# Mutating a nanobody against a DNA helicase

The target is a DNA helicase from Eubacteriales, or possibly one domain of it: MADSNGAKELFNQIKIIIDNYINNRKITATMVGTYNGSAVVINEQLPVPMSMIKGNMANCLINGDKVMLLRNDGGREYFVLEIIGKPYQTTTGE

The starting nanobody, numbered sequentially: DVQLVESGGGSVQAGGSLRLSCAASGRTSSLLAMAWFRQAPGKEREFVVAIYLAEAVTSYADSVKGRFTISVDNAKDTVYLQMNSLKPEDTAVYYCAAIRDWYGSYPEYDYWGLGTQVTVSS

Backbone model:
Amino acid sequence: MADSNGAKELFNQIKIIIDNYINNRKITATMVGTYNGSAVVINEQLPVPMSMIKGNMANCLINGDKVMLLRNDGGREYFVLEIIGKPYQTTTGE
Amino acid sequence: DVQLVESGGGSVQAGGSLRLSCAASGRTSSLLAMAWFRQAPGKEREFVVAIYLAEAVTSYADSVKGRFTISVDNAKDTVYLQMNSLKPEDTAVYYCAAIRDWYGSYPEYDYWGLGTQVTVSS
């Protein structure tokens, strides 16, 4: 008997499977972090070590800087795309 | 599949100190970070501090910087929160939380303890 409750249960199970697959894949995403002097803090709650932060601007961060990050597929590297809201020049005369 | 148990809560006068512990058990080897949150009566739960377990980097809420210190004993899967110079506004239930992984743009702590009460009297 296919009733509406049975179909809803099937869709819920499919959604759970898809959610688990996506969650285990660590898909590329953008996110905002704040540099606290030793780490980039995501969503004000998760400090990510500087060893995982990449890009030329990673060495120019000042405590309190907000950065747009790109986390690569696999979730092991975070690339700094820009320092948000700061009128920035390229790194000084290097 | 991870259980978090807080301990060390209690009552203390303003200016005093307390040390909280959070022991993690179960499938702890892939945990990414642990954190403390707190919730005072009638208020929303707020972030206090987090530590990235593999490299011990930290983030503190502004309201507790300089007074609270988080540390980790990876051999025991335990984090500690040393709370100094306590103020009446630090009165809350303190919750330990942990995250294994996050996906998308918003980290979410998936594992939570039951909480331990901290009361700071003036």

Nothing is measured in a lab: every structure and outcome is a computed prediction.

## 1. Positions 52, 104 and 109

Does the binder hold the target more tightly with Y to R at position 52, G to R at 104 and Y to G at 109?

Seemingly not; its predicted grip loosens greatly, and no reliable complex emerges. Binder Y52 originally rests on target P49 and M52, Y109 hydrogen-bonds to the backbone of target Q45, and G104 grazes target R71. Lost aromatic contacts, crowding or charge repulsion could each be responsible. The starting design remains the reference.

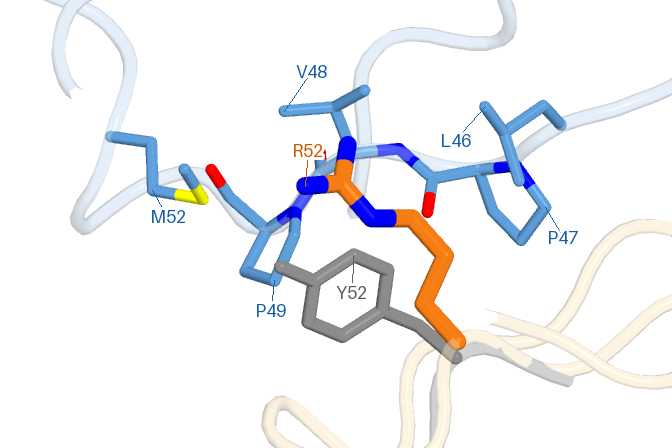
Y to R at position 52, overlaid on the earlier pose near target P49 and M52 (old side chain gray, new orange, target blue). These views use one predicted model apiece and draw its polar contacts as dashes; the text follows the consensus of the predictions, so the two can differ.

## 2. Position 101

Is D to L at position 101 likely to make the binder stickier?

No, it is predicted to be less sticky. In CDR3, D101 lies against target K26, plausibly helped by their opposite charges. Leucine only brushes target G74 and G75, and binder V57 loses target A39. The mutation is dropped.

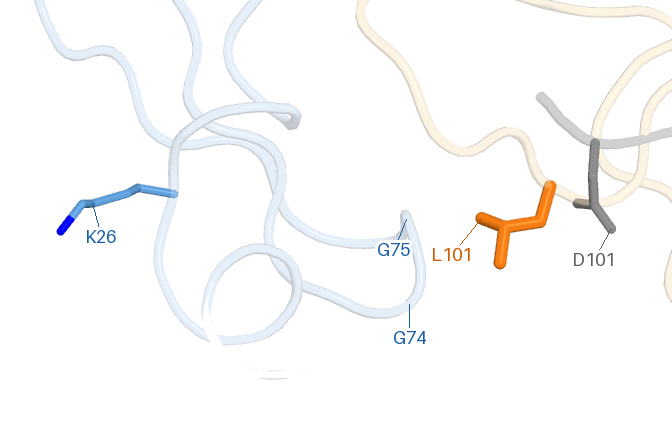
D to L at position 101, with target K26, G74 and G75.

## 3. Position 52

True or false: a design with Y to N at position 52 binds about as well as the reference?

False; it is predicted to bind better. In CDR2, tyrosine touches target P49 and M52. Asparagine keeps the first contact and adds target P47, hydrogen-bonding to its backbone, which suggests that a short polar side chain fits here. Binder W102 also settles against target R71. This design becomes the reference.

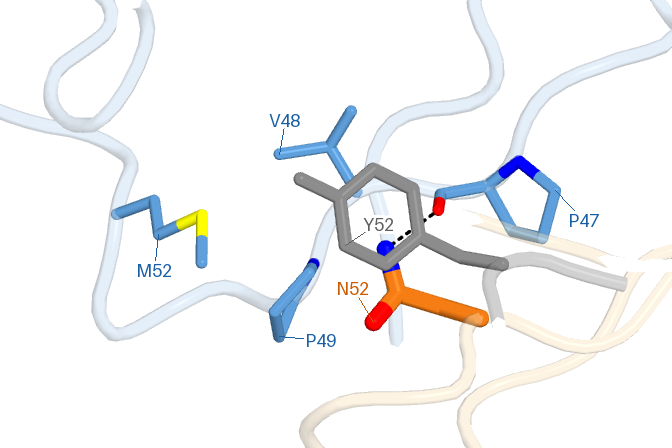
Y to N at position 52, with target P47, P49 and M52.

## 4. Positions 52, 99 and 103

Is binding tighter or looser with N to Y at position 52, I to K at 99 and Y to G at 103?

Far looser, by prediction, with no dependable pose. The design undoes the gain at 52, puts a charge where binder I99 grazes hydrophobic target L46, and removes binder Y103, which contacts target N23 and N24. The blame cannot be divided, and the reference stands.

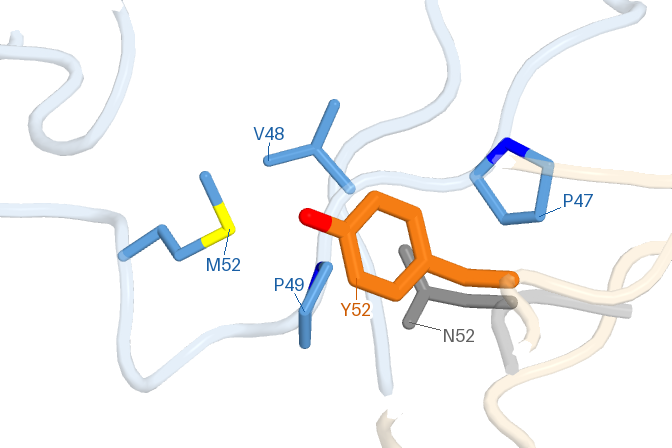
N to Y at position 52, with target P47, P49 and M52.

## 5. Position 58

Does T to L at position 58 tighten the binder's hold?

Apparently not; the modelled hold loosens. Both residues hydrogen-bond through their backbone to target N36, and binder Y103 even gains a contact with target I22, so the contacts do not explain the decline. Threonine stays.

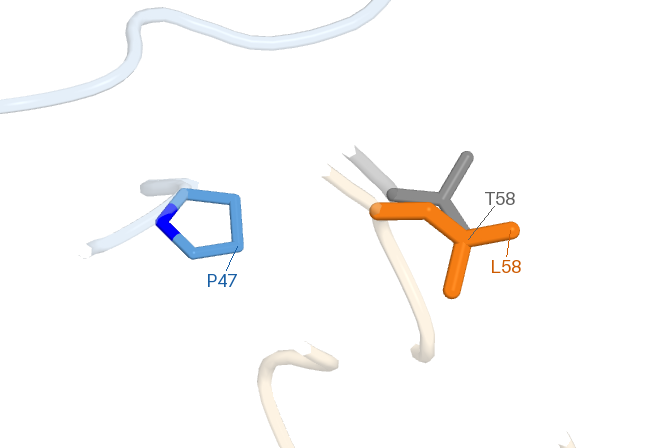
T to L at position 58, with target P47.

## 6. Position 58

Is T to A at position 58 likely to give a stickier binder?

No, a less sticky one is expected. The backbone hydrogen bond to target N36 disappears, as does the contact between binder V57 and target P47. Since larger and smaller replacements both fare worse, threonine may help shape this part of CDR2. It is retained.

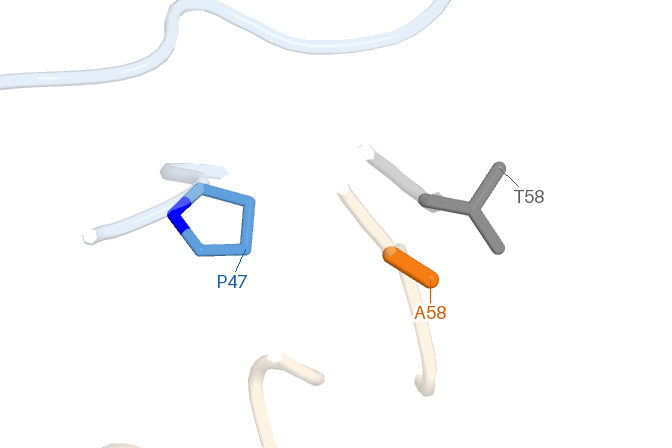
T to A at position 58, with target P47.

## 7. Positions 101, 103 and 109

True or false: combining D to L at position 101, Y to A at 103 and Y to F at 109 leaves binding about the same?

False; predicted binding improves. Binder D101 has no stable partner in the reference, whereas L101 nestles against target R71 and G75. Binder A103 gives up contact with target N23 and a hydrogen bond to the backbone of target N24. Binder F109, lacking a hydroxyl, loses its bond to the backbone of target Q45.

Leucine alone hurts in design 2, so its value seems to depend on its surroundings; perhaps the smaller residue at 103 lets the loop resettle. No single mutation can take the credit, and all three enter the new reference.

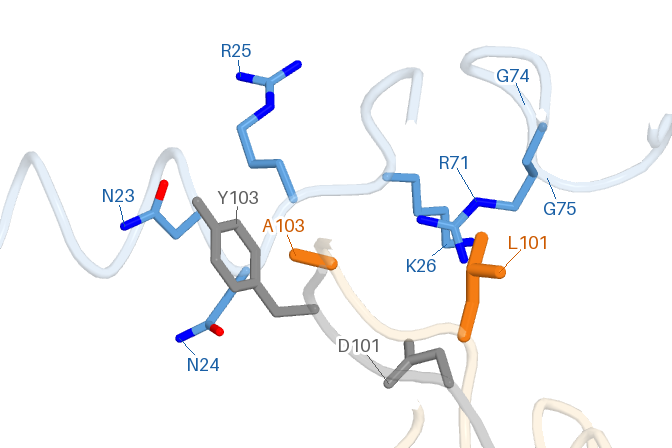
Y to A at position 103 and D to L at 101, with target N23, N24, R71 and G75.

## 8. Position 109

Would F to L at position 109 bind more tightly or more loosely than the reference?

Much more loosely, the prediction says, and the binder cannot be placed with confidence. F109 only skims target Q45, which hardly explains so large a loss. Its ring, shared with the earlier tyrosine, may support the shape of CDR3. Phenylalanine stays.

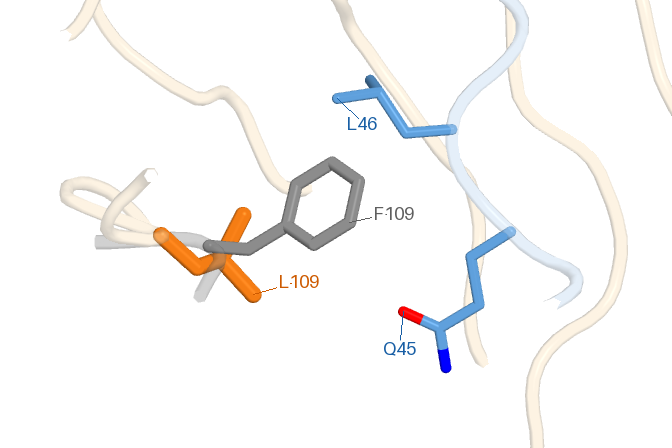
F to L at position 109, overlaid on the earlier pose beside target Q45 and L46.

## 9. Position 51

Does I to G at position 51 strengthen the binder's grip?

Seemingly not; the computed grip weakens sharply. Either residue only grazes target P47, yet binder N52, L101 and W102 lose their packing against target P47, R71 and M31 respectively, although binder I99 gains target L46. Such scattered effects suggest that isoleucine braces the nanobody from within. The reference is unchanged.

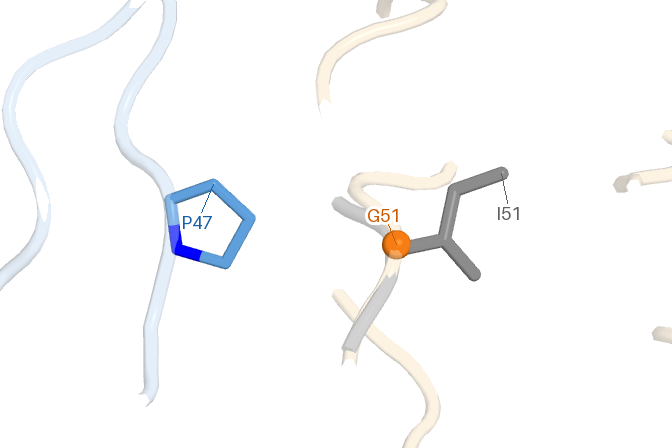
I to G at position 51, with target P47.

## 10. Positions 57, 102 and 107

Are V to M at position 57, W to T at 102 and P to T at 107 likely to add stickiness?

No, predicted binding falls steeply, leaving no credible pose. In the reference, binder V57 touches target A39, P47 and P49; W102 covers target M31, I42, L46 and R71; and P107 meets target I42, N43 and L46. Small, polar threonines probably cover this largely hydrophobic surface poorly, though methionine may also contribute. None is kept.

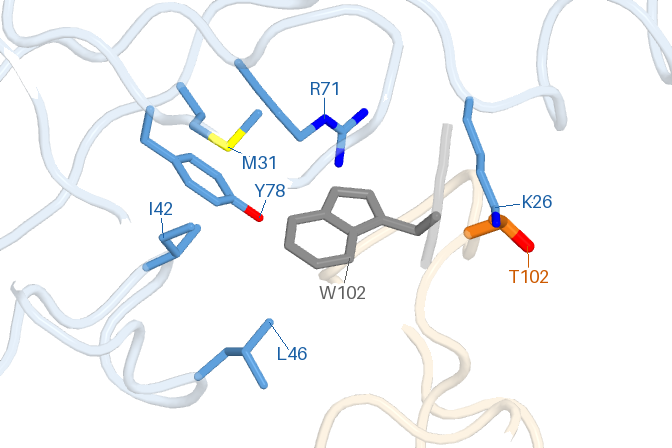
W to T at position 102, overlaid on the earlier pose among target M31, I42, L46 and R71.

## 11. Position 58

True or false: T to P at position 58 makes little difference to binding?

False; modelled binding is far worse. Proline has no backbone NH and restricts the chain's shape, either of which could explain the lost hydrogen bond to target N36. Binder V57 also loses its packing against target A39, and L101 against target R71 and G75. The reference holds.

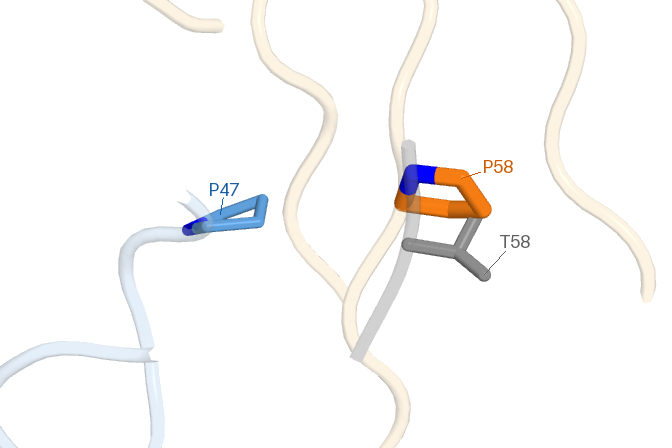
T to P at position 58, with target P47.

## 12. Positions 55, 101 and 107

Which way does binding move with E to D at position 55, L to N at 101 and P to S at 107?

It is predicted to loosen greatly, with no trustworthy complex. Binder E55 had a hydrogen bond to target S51 that shorter aspartate may not reach. Polar replacements for L101 and P107 may also weaken packing around target R71 and L46. These effects cannot be separated, and the design is set aside.

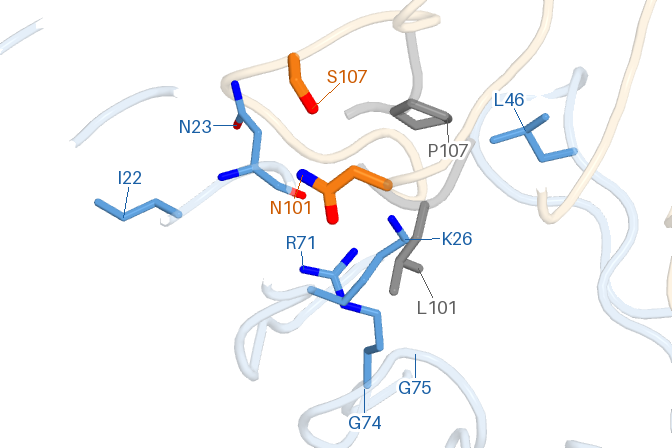
L to N at position 101 and P to S at 107, with target L46, R71 and G75.

## 13. Positions 54, 55 and 101

Does the binder hold on better with A to I at position 54, E to D at 55 and L to D at 101?

Apparently not; its predicted hold is much weaker. Binder I54 makes fuller contact with target M52, but D55, while still touching target P49, loses the hydrogen bond to target S51. Binder D101 trades target R71 and G75 for K26. The added hydrophobic contact seemingly cannot offset the rest, so the reference remains.

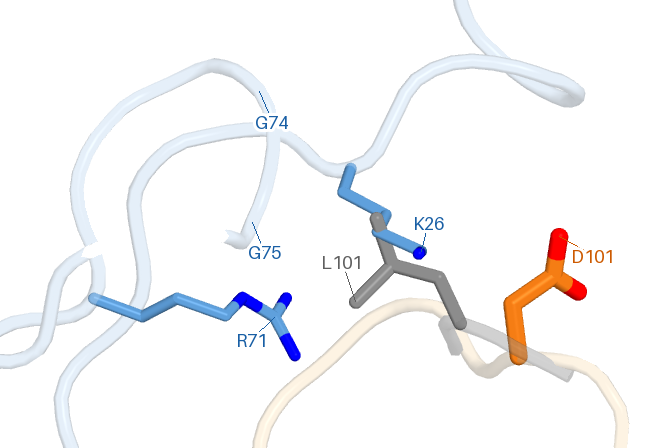
L to D at position 101, with target K26, R71 and G75.

## 14. Positions 101, 105 and 106

Is a stickier binder likely from L to H at position 101, S to A at 105 and Y to G at 106?

No, it is computed to be far less sticky. Binder H101 meets target N23 instead of R71 and G75, and A105 lacks serine's hydrogen bond to the backbone of target T30. Position 106 makes little contact either way, but glycine may slacken the loop. Any of these could matter, and none is carried forward.

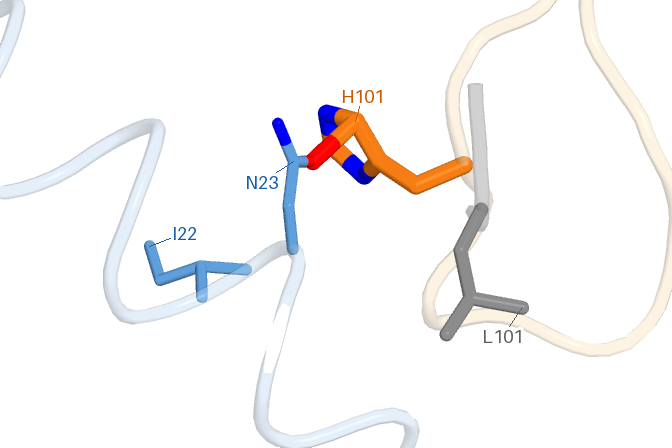
L to H at position 101, with the old binder overlaid on the new pose near target I22 and N23.

## 15. Position 101

True or false: a design with L to Q at position 101 matches the reference?

False; it is predicted to bind worse. Glutamine leaves target R71 and G75 for K26. This single mutation suggests that, in the current loop, a nonpolar side chain sits better against the arginine and glycine. Leucine stays.

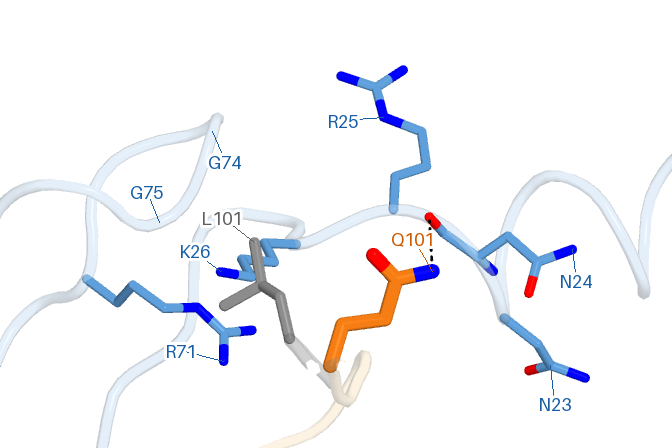
L to Q at position 101, with target K26, R71 and G75.

## 16. Position 101

Does L to I at position 101 make binding tighter or looser?

Looser, according to the prediction. Isoleucine keeps target R71 and gains K26, but loses G75. It is just as large as leucine but branches nearer the backbone, so shape appears to matter alongside hydrophobicity. The reference is retained.

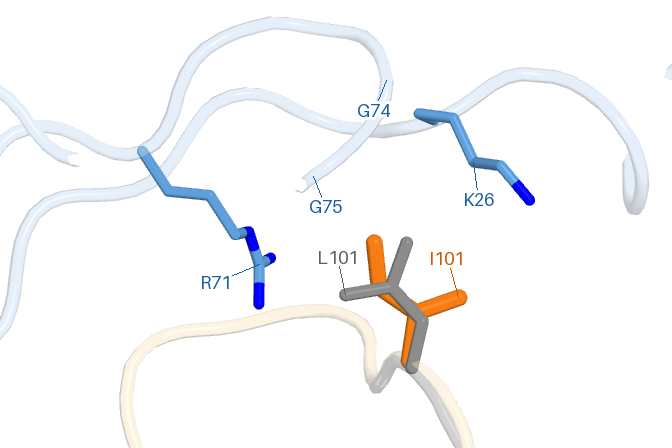
L to I at position 101, with target K26, R71 and G75.

## What this target wants

The best is design 7, which carries Y to N at position 52, D to L at 101, Y to A at 103 and Y to F at 109. It is predicted to bind far better than the start, with moderate confidence in the modelled interface.

Its sequence: DVQLVESGGGSVQAGGSLRLSCAASGRTSSLLAMAWFRQAPGKEREFVVAINLAEAVTSYADSVKGRFTISVDNAKDTVYLQMNSLKPEDTAVYYCAAIRLWAGSYPEFDYWGLGTQVTVSS

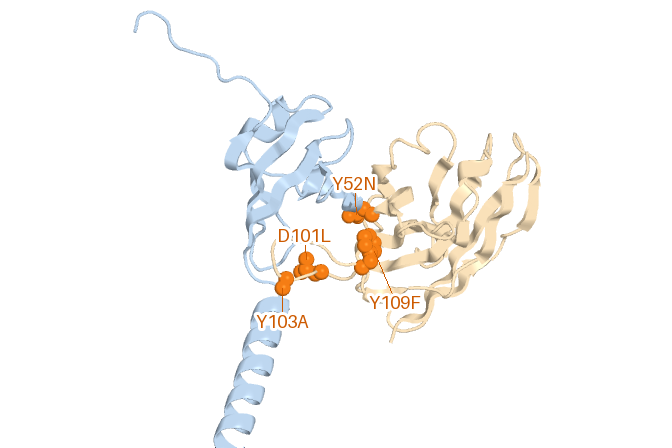
The final complex, with the target pale blue, the binder pale orange and the mutated side chains as orange spheres.

In CDR3, the predictions favor W102 and P107 over the hydrophobic patch of target M31, I42 and L46, and a hydroxyl at 105 for the backbone of target T30, though these positions are only tested in combinations. Leucine is preferred at 101, against target R71 and G75, when accompanied by binder N52, A103 and F109.

In CDR2, they favor a short amide at 52 for the backbone of target P47, threonine at 58 by target N36, and probably glutamate's reach at 55 for target S51. Binder V57 and S59 add packing around target P47, while framework F37 and F47 meet target Q45.

They disfavor glycine at 51, proline at 58, polar replacements for L101 and loss of the ring at 109. Binder I51 and F109 suggest that even residues making little contact with the target can be costly to replace.